# Binding a helix and a strand edge on a BolA-like protein

How can one small protein cover greasy side chains, satisfy an exposed backbone and accommodate a positive charge all at once? This is the problem posed by a BolA-like protein from Protostomia. Its site combines a helical surface bearing leucines, an isoleucine and an arginine with a strand edge that offers hydrogen bonds.

The target sequence is: MQAAIENKLKSLNPAHLDIKDFSDGCGAKFDVFIVSDVFNGKPLLERHRMVNGILSEEIPSIHALTLKTWTTSQWKSSMTSC

The starting design, a 63-residue minibinder, is: NMPYKYIFVIYFRRKDEFKIYLSKDGKNLKFFSVFSGVGFDDVVEFWREFANIYGLKMIVRIQ

Backbone model:
Amino acid sequence: MQAAIENKLKSLNPAHLDIKDFSDGCGAKFDVFIVSDVFNGKPLLERHRMVNGILSEEIPSIHALTLKTWTTSQWKSSMTSC
Amino acid sequence: NMPYKYIFVIYFRRKDEFKIYLSKDGKNLKFFSVFSGVGFDDVVEFWREFANIYGLKMIVRIQ
Repeated sequence: MQAAIENKLKSLNPAHLDIKDFSDGCGAKFDVFIVSDVFNGKPLLERHRMVNGILSEEIPSIHALTLKTWTTSQWKSSMTSC
Repeated sequence: NMPYKYIFVIYFRRKDEFKIYLSKDGKNLKFFSVFSGVGFDDVVEFWREFANIYGLKMIVRIQ
């Protein structure tokens, strides 16, 4: 499951992609941190729509999915605080 | 394909946070996702669209 998610999200040309898998006995659970320039100028919900559309085949099998969808500018800014 | 029949969008006023749950029977809720920092109407519209795609009944709660 994680490899399929990773491969599909590569279509967004991410500058950074981090997928945390903390699936337990209750099913597939993922935190996805994706940084891409495709998110420039898009409000948060539109970015999430893009990701959900890409993962539409996987979502029925996912028990929990949390997304962090940053632009490269947001990611660079976060590095300057530590 | 989708094993769930219900999606619960629950807004927690004190934290300004939305917790999203899926359910097969409308009684046993499984945590699915969390949102914050987005307007109530925008979040409801987003999850309504999600619910329509997967054939889910959407229930909105304010806590």

All structures and outcomes here are computed, so the verdicts reflect predicted interface quality and not measured affinity.

In the starting model, the binder's third strand meets the target's strand at Leu65. The binder's helix runs across the target from Leu45 to Pro60, and its N-terminal loop lies by target Pro60 and His63. Each mutant is made from, and compared with, the working design, meaning the best variant up to that point.

## The binder's helix at target Ile59

Phe50→Asn changes a residue of the binder's helix whose ring rests against target Ile59. The result is a predicted loss. The mutant cannot be placed reliably on the target, so its contacts are unknown, but a short polar amide is probably a poor cover for an isoleucine.

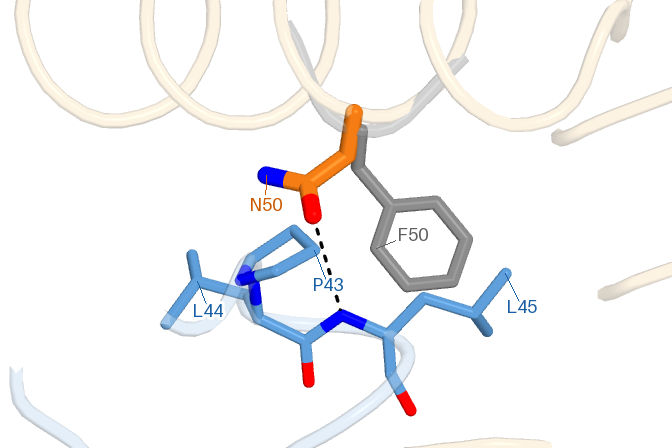
Phe50→Asn, with the old binder laid onto the new pose, shows the old side chain in gray, the new one in orange and target Pro43, Leu44 and Leu45 in blue. In every panel, a dashed line is a polar contact in that particular model; a bond that most other predictions lack is treated as absent in the text.

Phe50→Tyr adds only a hydroxyl to the same ring beside target Ile59. It is predicted to diminish binding, and the binder's placement is again uncertain. An aromatic ring is apparently not enough: the hydroxyl may lack room, or be buried without a hydrogen-bond partner.

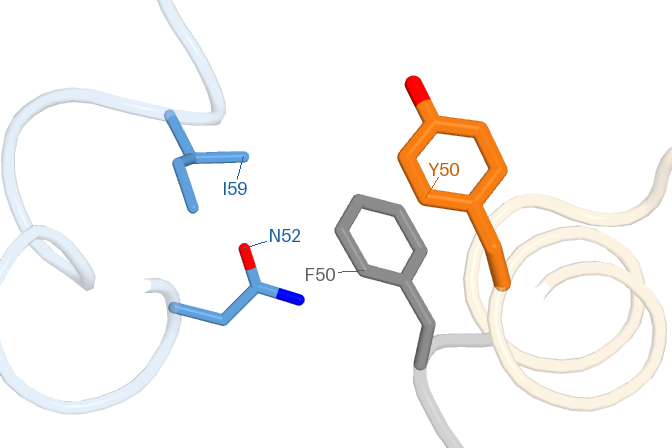
Phe50→Tyr is shown with target Asn52 and Ile59.

## The third strand and the neighboring helix

Phe31→Pro/Glu49→Ala alters a binder strand residue that grazes target His63 and Ala64, along with a helix residue that forms a salt bridge to target Arg49. This mutant is inferior by the score, and no dependable complex emerges. Proline lacks a backbone NH and may distort the strand, while alanine cannot pair with a charge. Either replacement, or both, could be responsible.

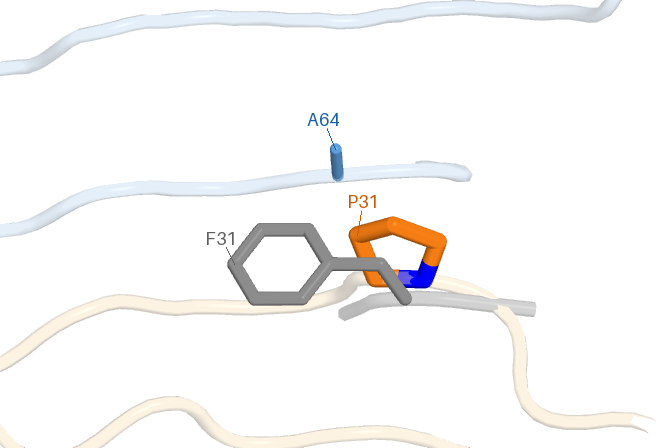
Phe31→Pro is shown with target Ala64.

Phe32→Tyr concerns the next strand position, which lies against target His63, Ala64 and Leu65 and shares a backbone hydrogen bond with Leu65. It brings a predicted gain, and Tyr32 enters the working design. Tyrosine keeps all those contacts. Nearby, binder Tyr4 now leans on target His63, while binder Lys30 ceases to. The hydroxyl may suit this partly polar setting, or the benefit may come from the rearrangement around the histidine.

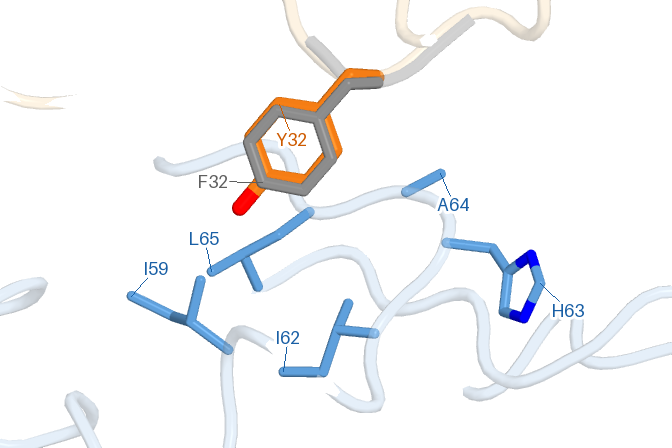
Phe32→Tyr is shown among target Ile59, Ile62, His63, Ala64 and Leu65.

Phe50→Thr returns to the binder ring that covers target Ile59. The predicted loss is large, with no trustworthy arrangement of the two chains. Threonine is small, polar and branched at its beta carbon, a shape that helices disfavor. Since asparagine, tyrosine and threonine all add polarity and all fall short, this position seems to need a large, wholly nonpolar side chain.

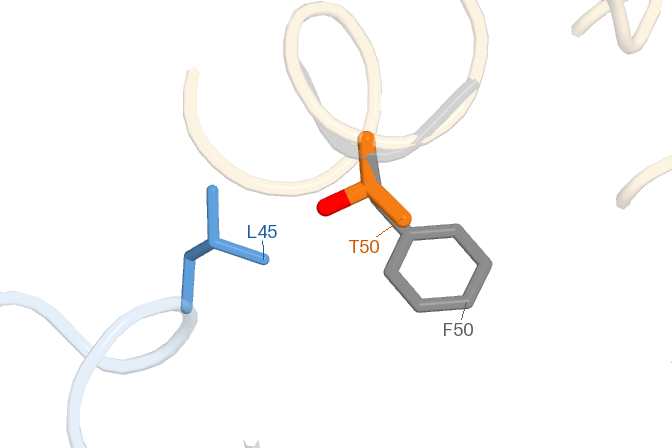
Phe50→Thr is shown with target Leu45, the old binder laid onto the new pose.

## From the strand edge to the leucine patch

Val38→Met lengthens a binder loop residue that, in the working design, sits against target Leu44 and Leu45. The replacement is predicted to be harmless but offers no advantage, so valine stays. Methionine touches the same leucines, which suggests that either nonpolar shape can cover them.

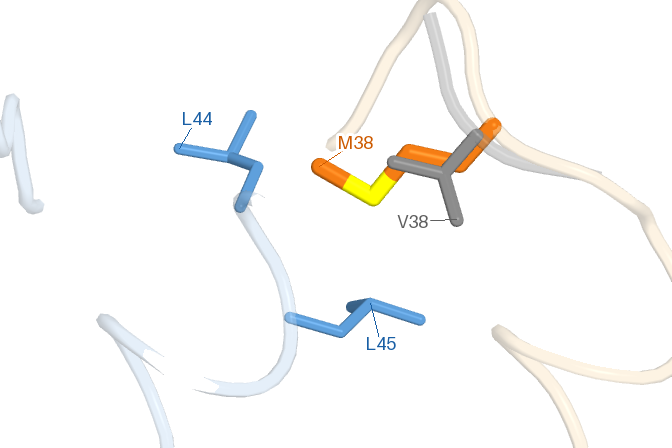
Val38→Met is shown with target Leu44 and Leu45.

Val34→Thr exchanges a methyl group for a hydroxyl at a binder strand position that only brushes target Thr66. Predicted binding is about the same, and the replacement is not kept. The contact remains marginal. Both side chains are beta-branched and comfortable in strands, so probably little changes.

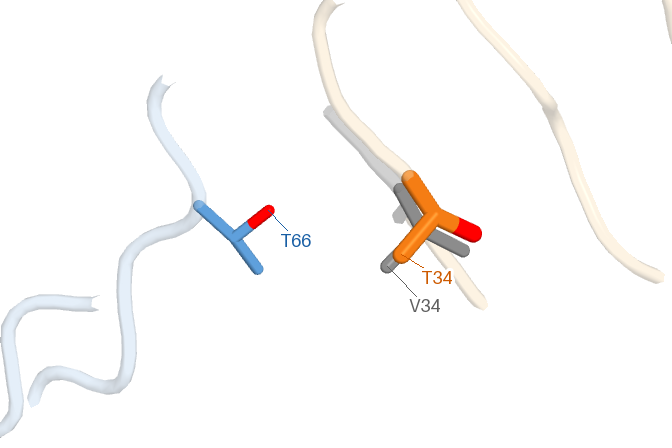
Val34→Thr is shown with target Thr66.

Val38→Lys puts a long, charged side chain where the binder's valine meets target Leu44 and Leu45. It is predicted to be very harmful, and the binder has no well-defined position. Methionine is tolerated here, so length is an unlikely cause. More probably, the ammonium group would have to shed water beside leucines that offer nothing in return.

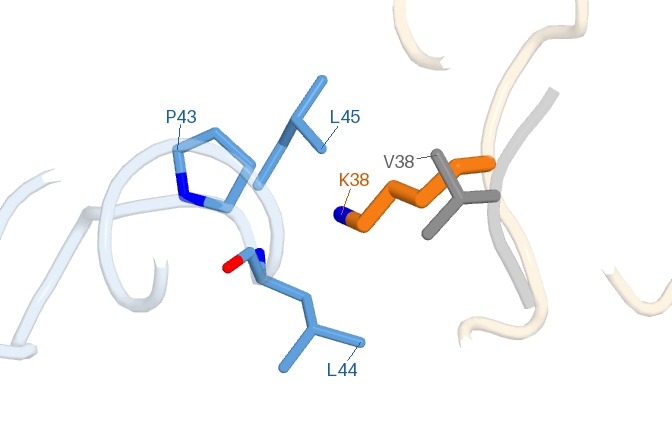
Val38→Lys is shown with target Pro43, Leu44 and Leu45.

## The ends of the site, at target Pro60 and Leu44

Met2→Trp/Pro3→Met enlarges two residues of the binder's N-terminal loop, where Met2 rests on target Pro60 and Pro3 now just skims it. By the score the pair is neutral, and it is left behind. Trp2 reaches target Ile59 as well as Pro60, while Met3 makes no lasting contact. The effects may cancel, or both may be small.

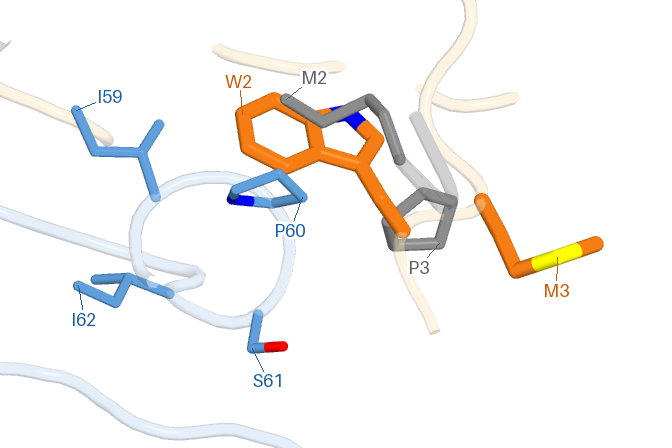
Met2→Trp/Pro3→Met is shown with target Ile59, Pro60, Ser61 and Ile62.

Phe35→Ile replaces a ring on the binder's third strand that contacts target Leu45 and His48. It is predicted to boost binding greatly, and Ile35 is carried forward. Isoleucine retains both partners and adds target Leu44. Its branched shape may fit among the leucines better than a flat ring, and its preference for strands may steady the backbone. A smaller side chain can evidently reach more neighbors.

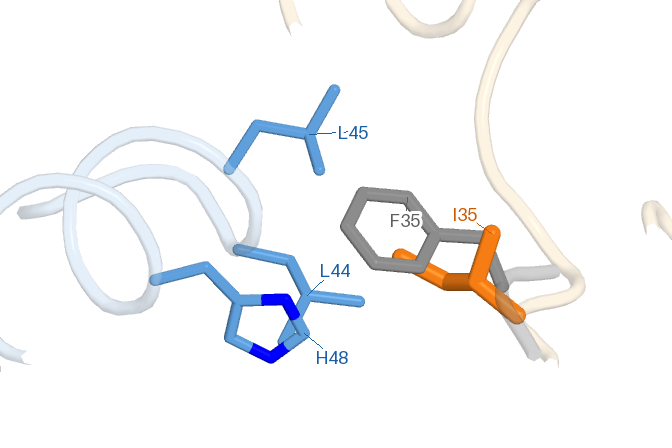
Phe35→Ile is shown with target Leu44, Leu45 and His48.

Met2→Asp places a carboxylate at the binder position lying over target Pro60. A large predicted loss follows, leaving the geometry of the complex in doubt. Methionine and tryptophan can both offer nonpolar surface to the proline ring, whereas a short, strongly hydrated aspartate presumably cannot.

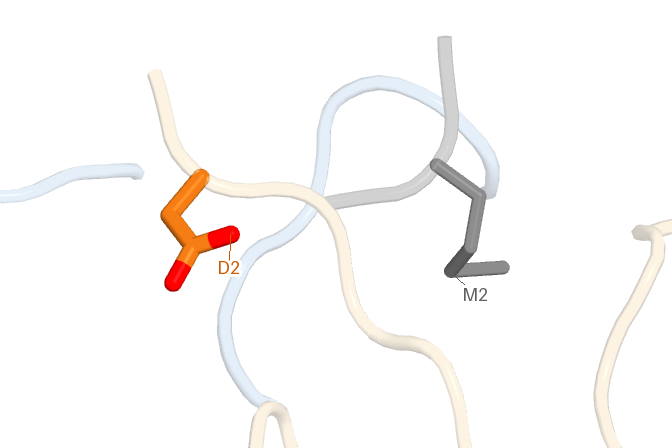
Met2→Asp is shown with the old binder laid onto the new pose and no target residue near enough to draw.

## Around the target's His63 and His48

Tyr4→Phe removes the hydroxyl from a binder loop residue that both presses against target His63 and hydrogen-bonds to it. The prediction is essentially unchanged, and the working design keeps tyrosine. Phe4 preserves the ring contact without the hydrogen bond. That bond may be worth little, as is common where water can substitute.

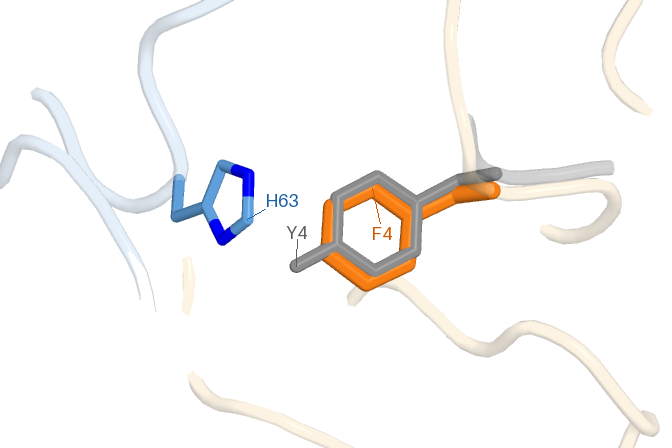
Tyr4→Phe is shown with target His63.

Phe46→Lys changes a ring on the binder's helix that spans target Leu45, His48 and Arg49. The mutant is far inferior by the score, and its contacts cannot be assigned with confidence. Lysine probably costs twice, by giving up a broad nonpolar face and by bringing positive charge near the target's arginine.

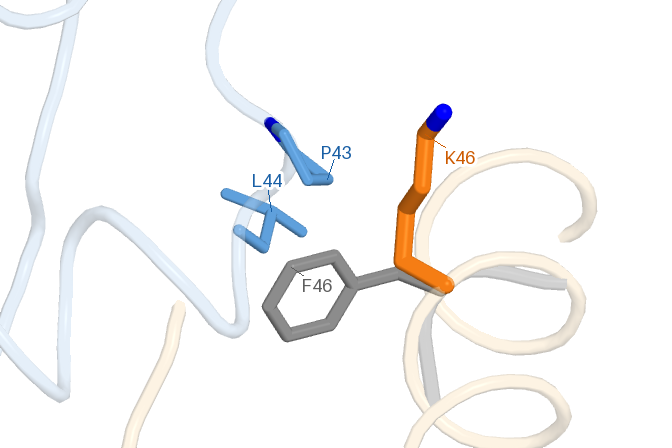
Phe46→Lys is shown with target Pro43 and Leu44, the old binder laid onto the new pose.

Phe31→Met alters the binder strand residue that now lightly touches target His63, Ala64 and Thr66. It is predicted to be harmful. Met31 still grazes His63 and Ala64, but farther along the strand, binder Ile35 loses its contact with target His48. The ring may help hold the strand in position, an idea also consistent with the earlier mutant containing Pro31.

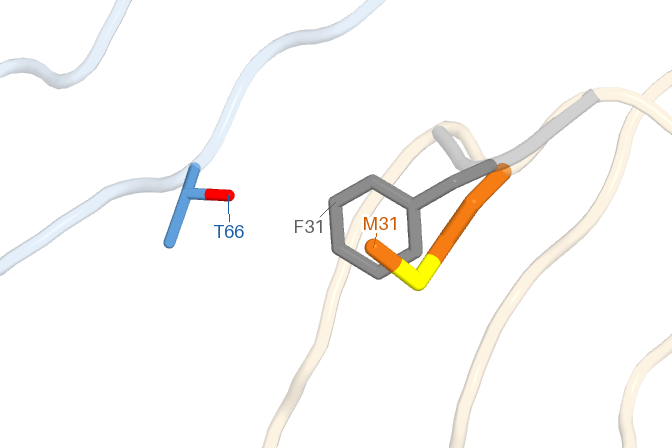
Phe31→Met is shown with target Thr66.

Tyr4→Phe/Val43→Ala combines the replacement beside target His63 with the shortening of a binder helix residue that scarcely reaches target Leu45. The pair is superior by the score, and both replacements join the working design. Phe4 lies against His63, and Ala43 remains at the fringe of Leu45. Because Tyr4→Phe alone is neutral in the same background, the difference points to Ala43, by itself or together with Phe4. The contacts do not reveal why.

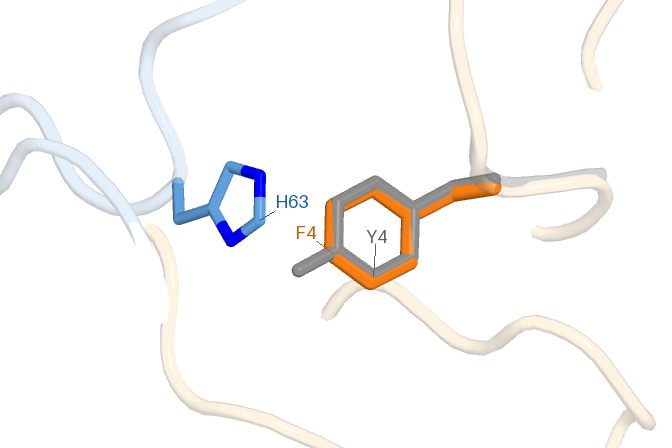
The Tyr4→Phe replacement of this pair is shown with target His63.

## The flanks of the binder's helix

Leu22→Asp/Tyr54→Leu changes a residue of the binder's second strand, in faint contact with target His63, and a helix residue that covers target Ile59 and Pro60. The pair is predicted to diminish binding sharply. Both new side chains keep those partners, but binder Tyr32 no longer nestles against target Leu65. Aspartate may disturb the binder's sheet, or leucine may fill less space than the ring; this mutant cannot separate the two.

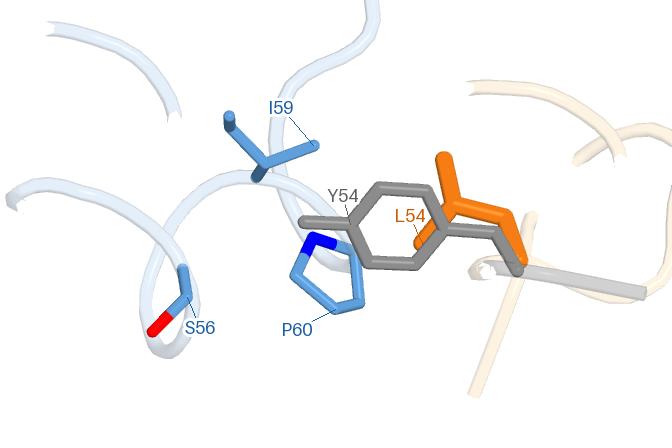
Tyr54→Leu is shown with target Ser56, Ile59 and Pro60.

Glu45→Phe puts a ring at a binder helix position that has no persistent contact with the target. The outcome is a predicted loss. Phe45 makes only glancing contact with target Arg49. The replacement probably leaves a greasy group exposed, and it may remove a favorable negative charge from the arginine's neighborhood.

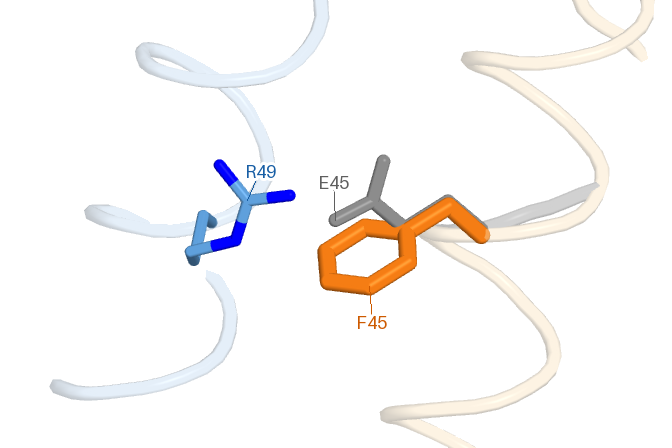
Glu45→Phe is shown with target Arg49.

## The interface as a whole

The best design of the series carries Tyr4→Phe/Phe32→Tyr/Phe35→Ile/Val43→Ala. It is far superior to the start by the score, and its interface is predicted with confidence.

Its sequence is: NMPFKYIFVIYFRRKDEFKIYLSKDGKNLKFYSVISGVGFDDAVEFWREFANIYGLKMIVRIQ

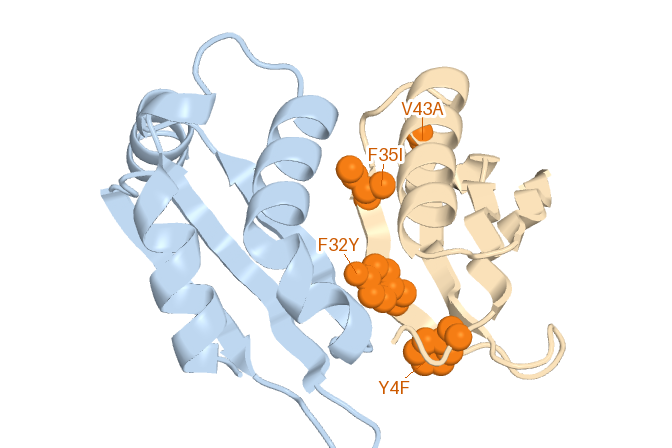
The whole final complex is shown with the target in pale blue, the binder in pale orange and the side chains that differ from the start as orange spheres.

Along the target's strand, the predictions favor hydrogen bonds from binder positions 32 and 33 to the backbone of target Leu65, with tyrosine preferred to phenylalanine at 32. Binder position 4 supplies a ring against target His63 and needs no hydroxyl.

On the target's helical surface, they favor well-fitted nonpolar side chains. Binder Ile35, with valine or methionine at 38, covers the patch around target Leu44 and Leu45. Binder Phe46 spans target Leu45, His48 and Arg49, while binder Glu49 pairs with that arginine, although its contribution is not isolated. Binder Phe50 and Tyr54 cover the region of target Ile59 and Pro60. At the margins, the binder does best with Phe31, Glu45 and, alongside Phe4, a small alanine at 43.

The predictions argue against polar groups at binder position 50, lysine at 38 or 46, and aspartate at 2, even though Met2 is not among the final model's main contacts. Overall, they favor a binder that pairs with the strand edge, matches the shape of the greasy patches and keeps charges off them.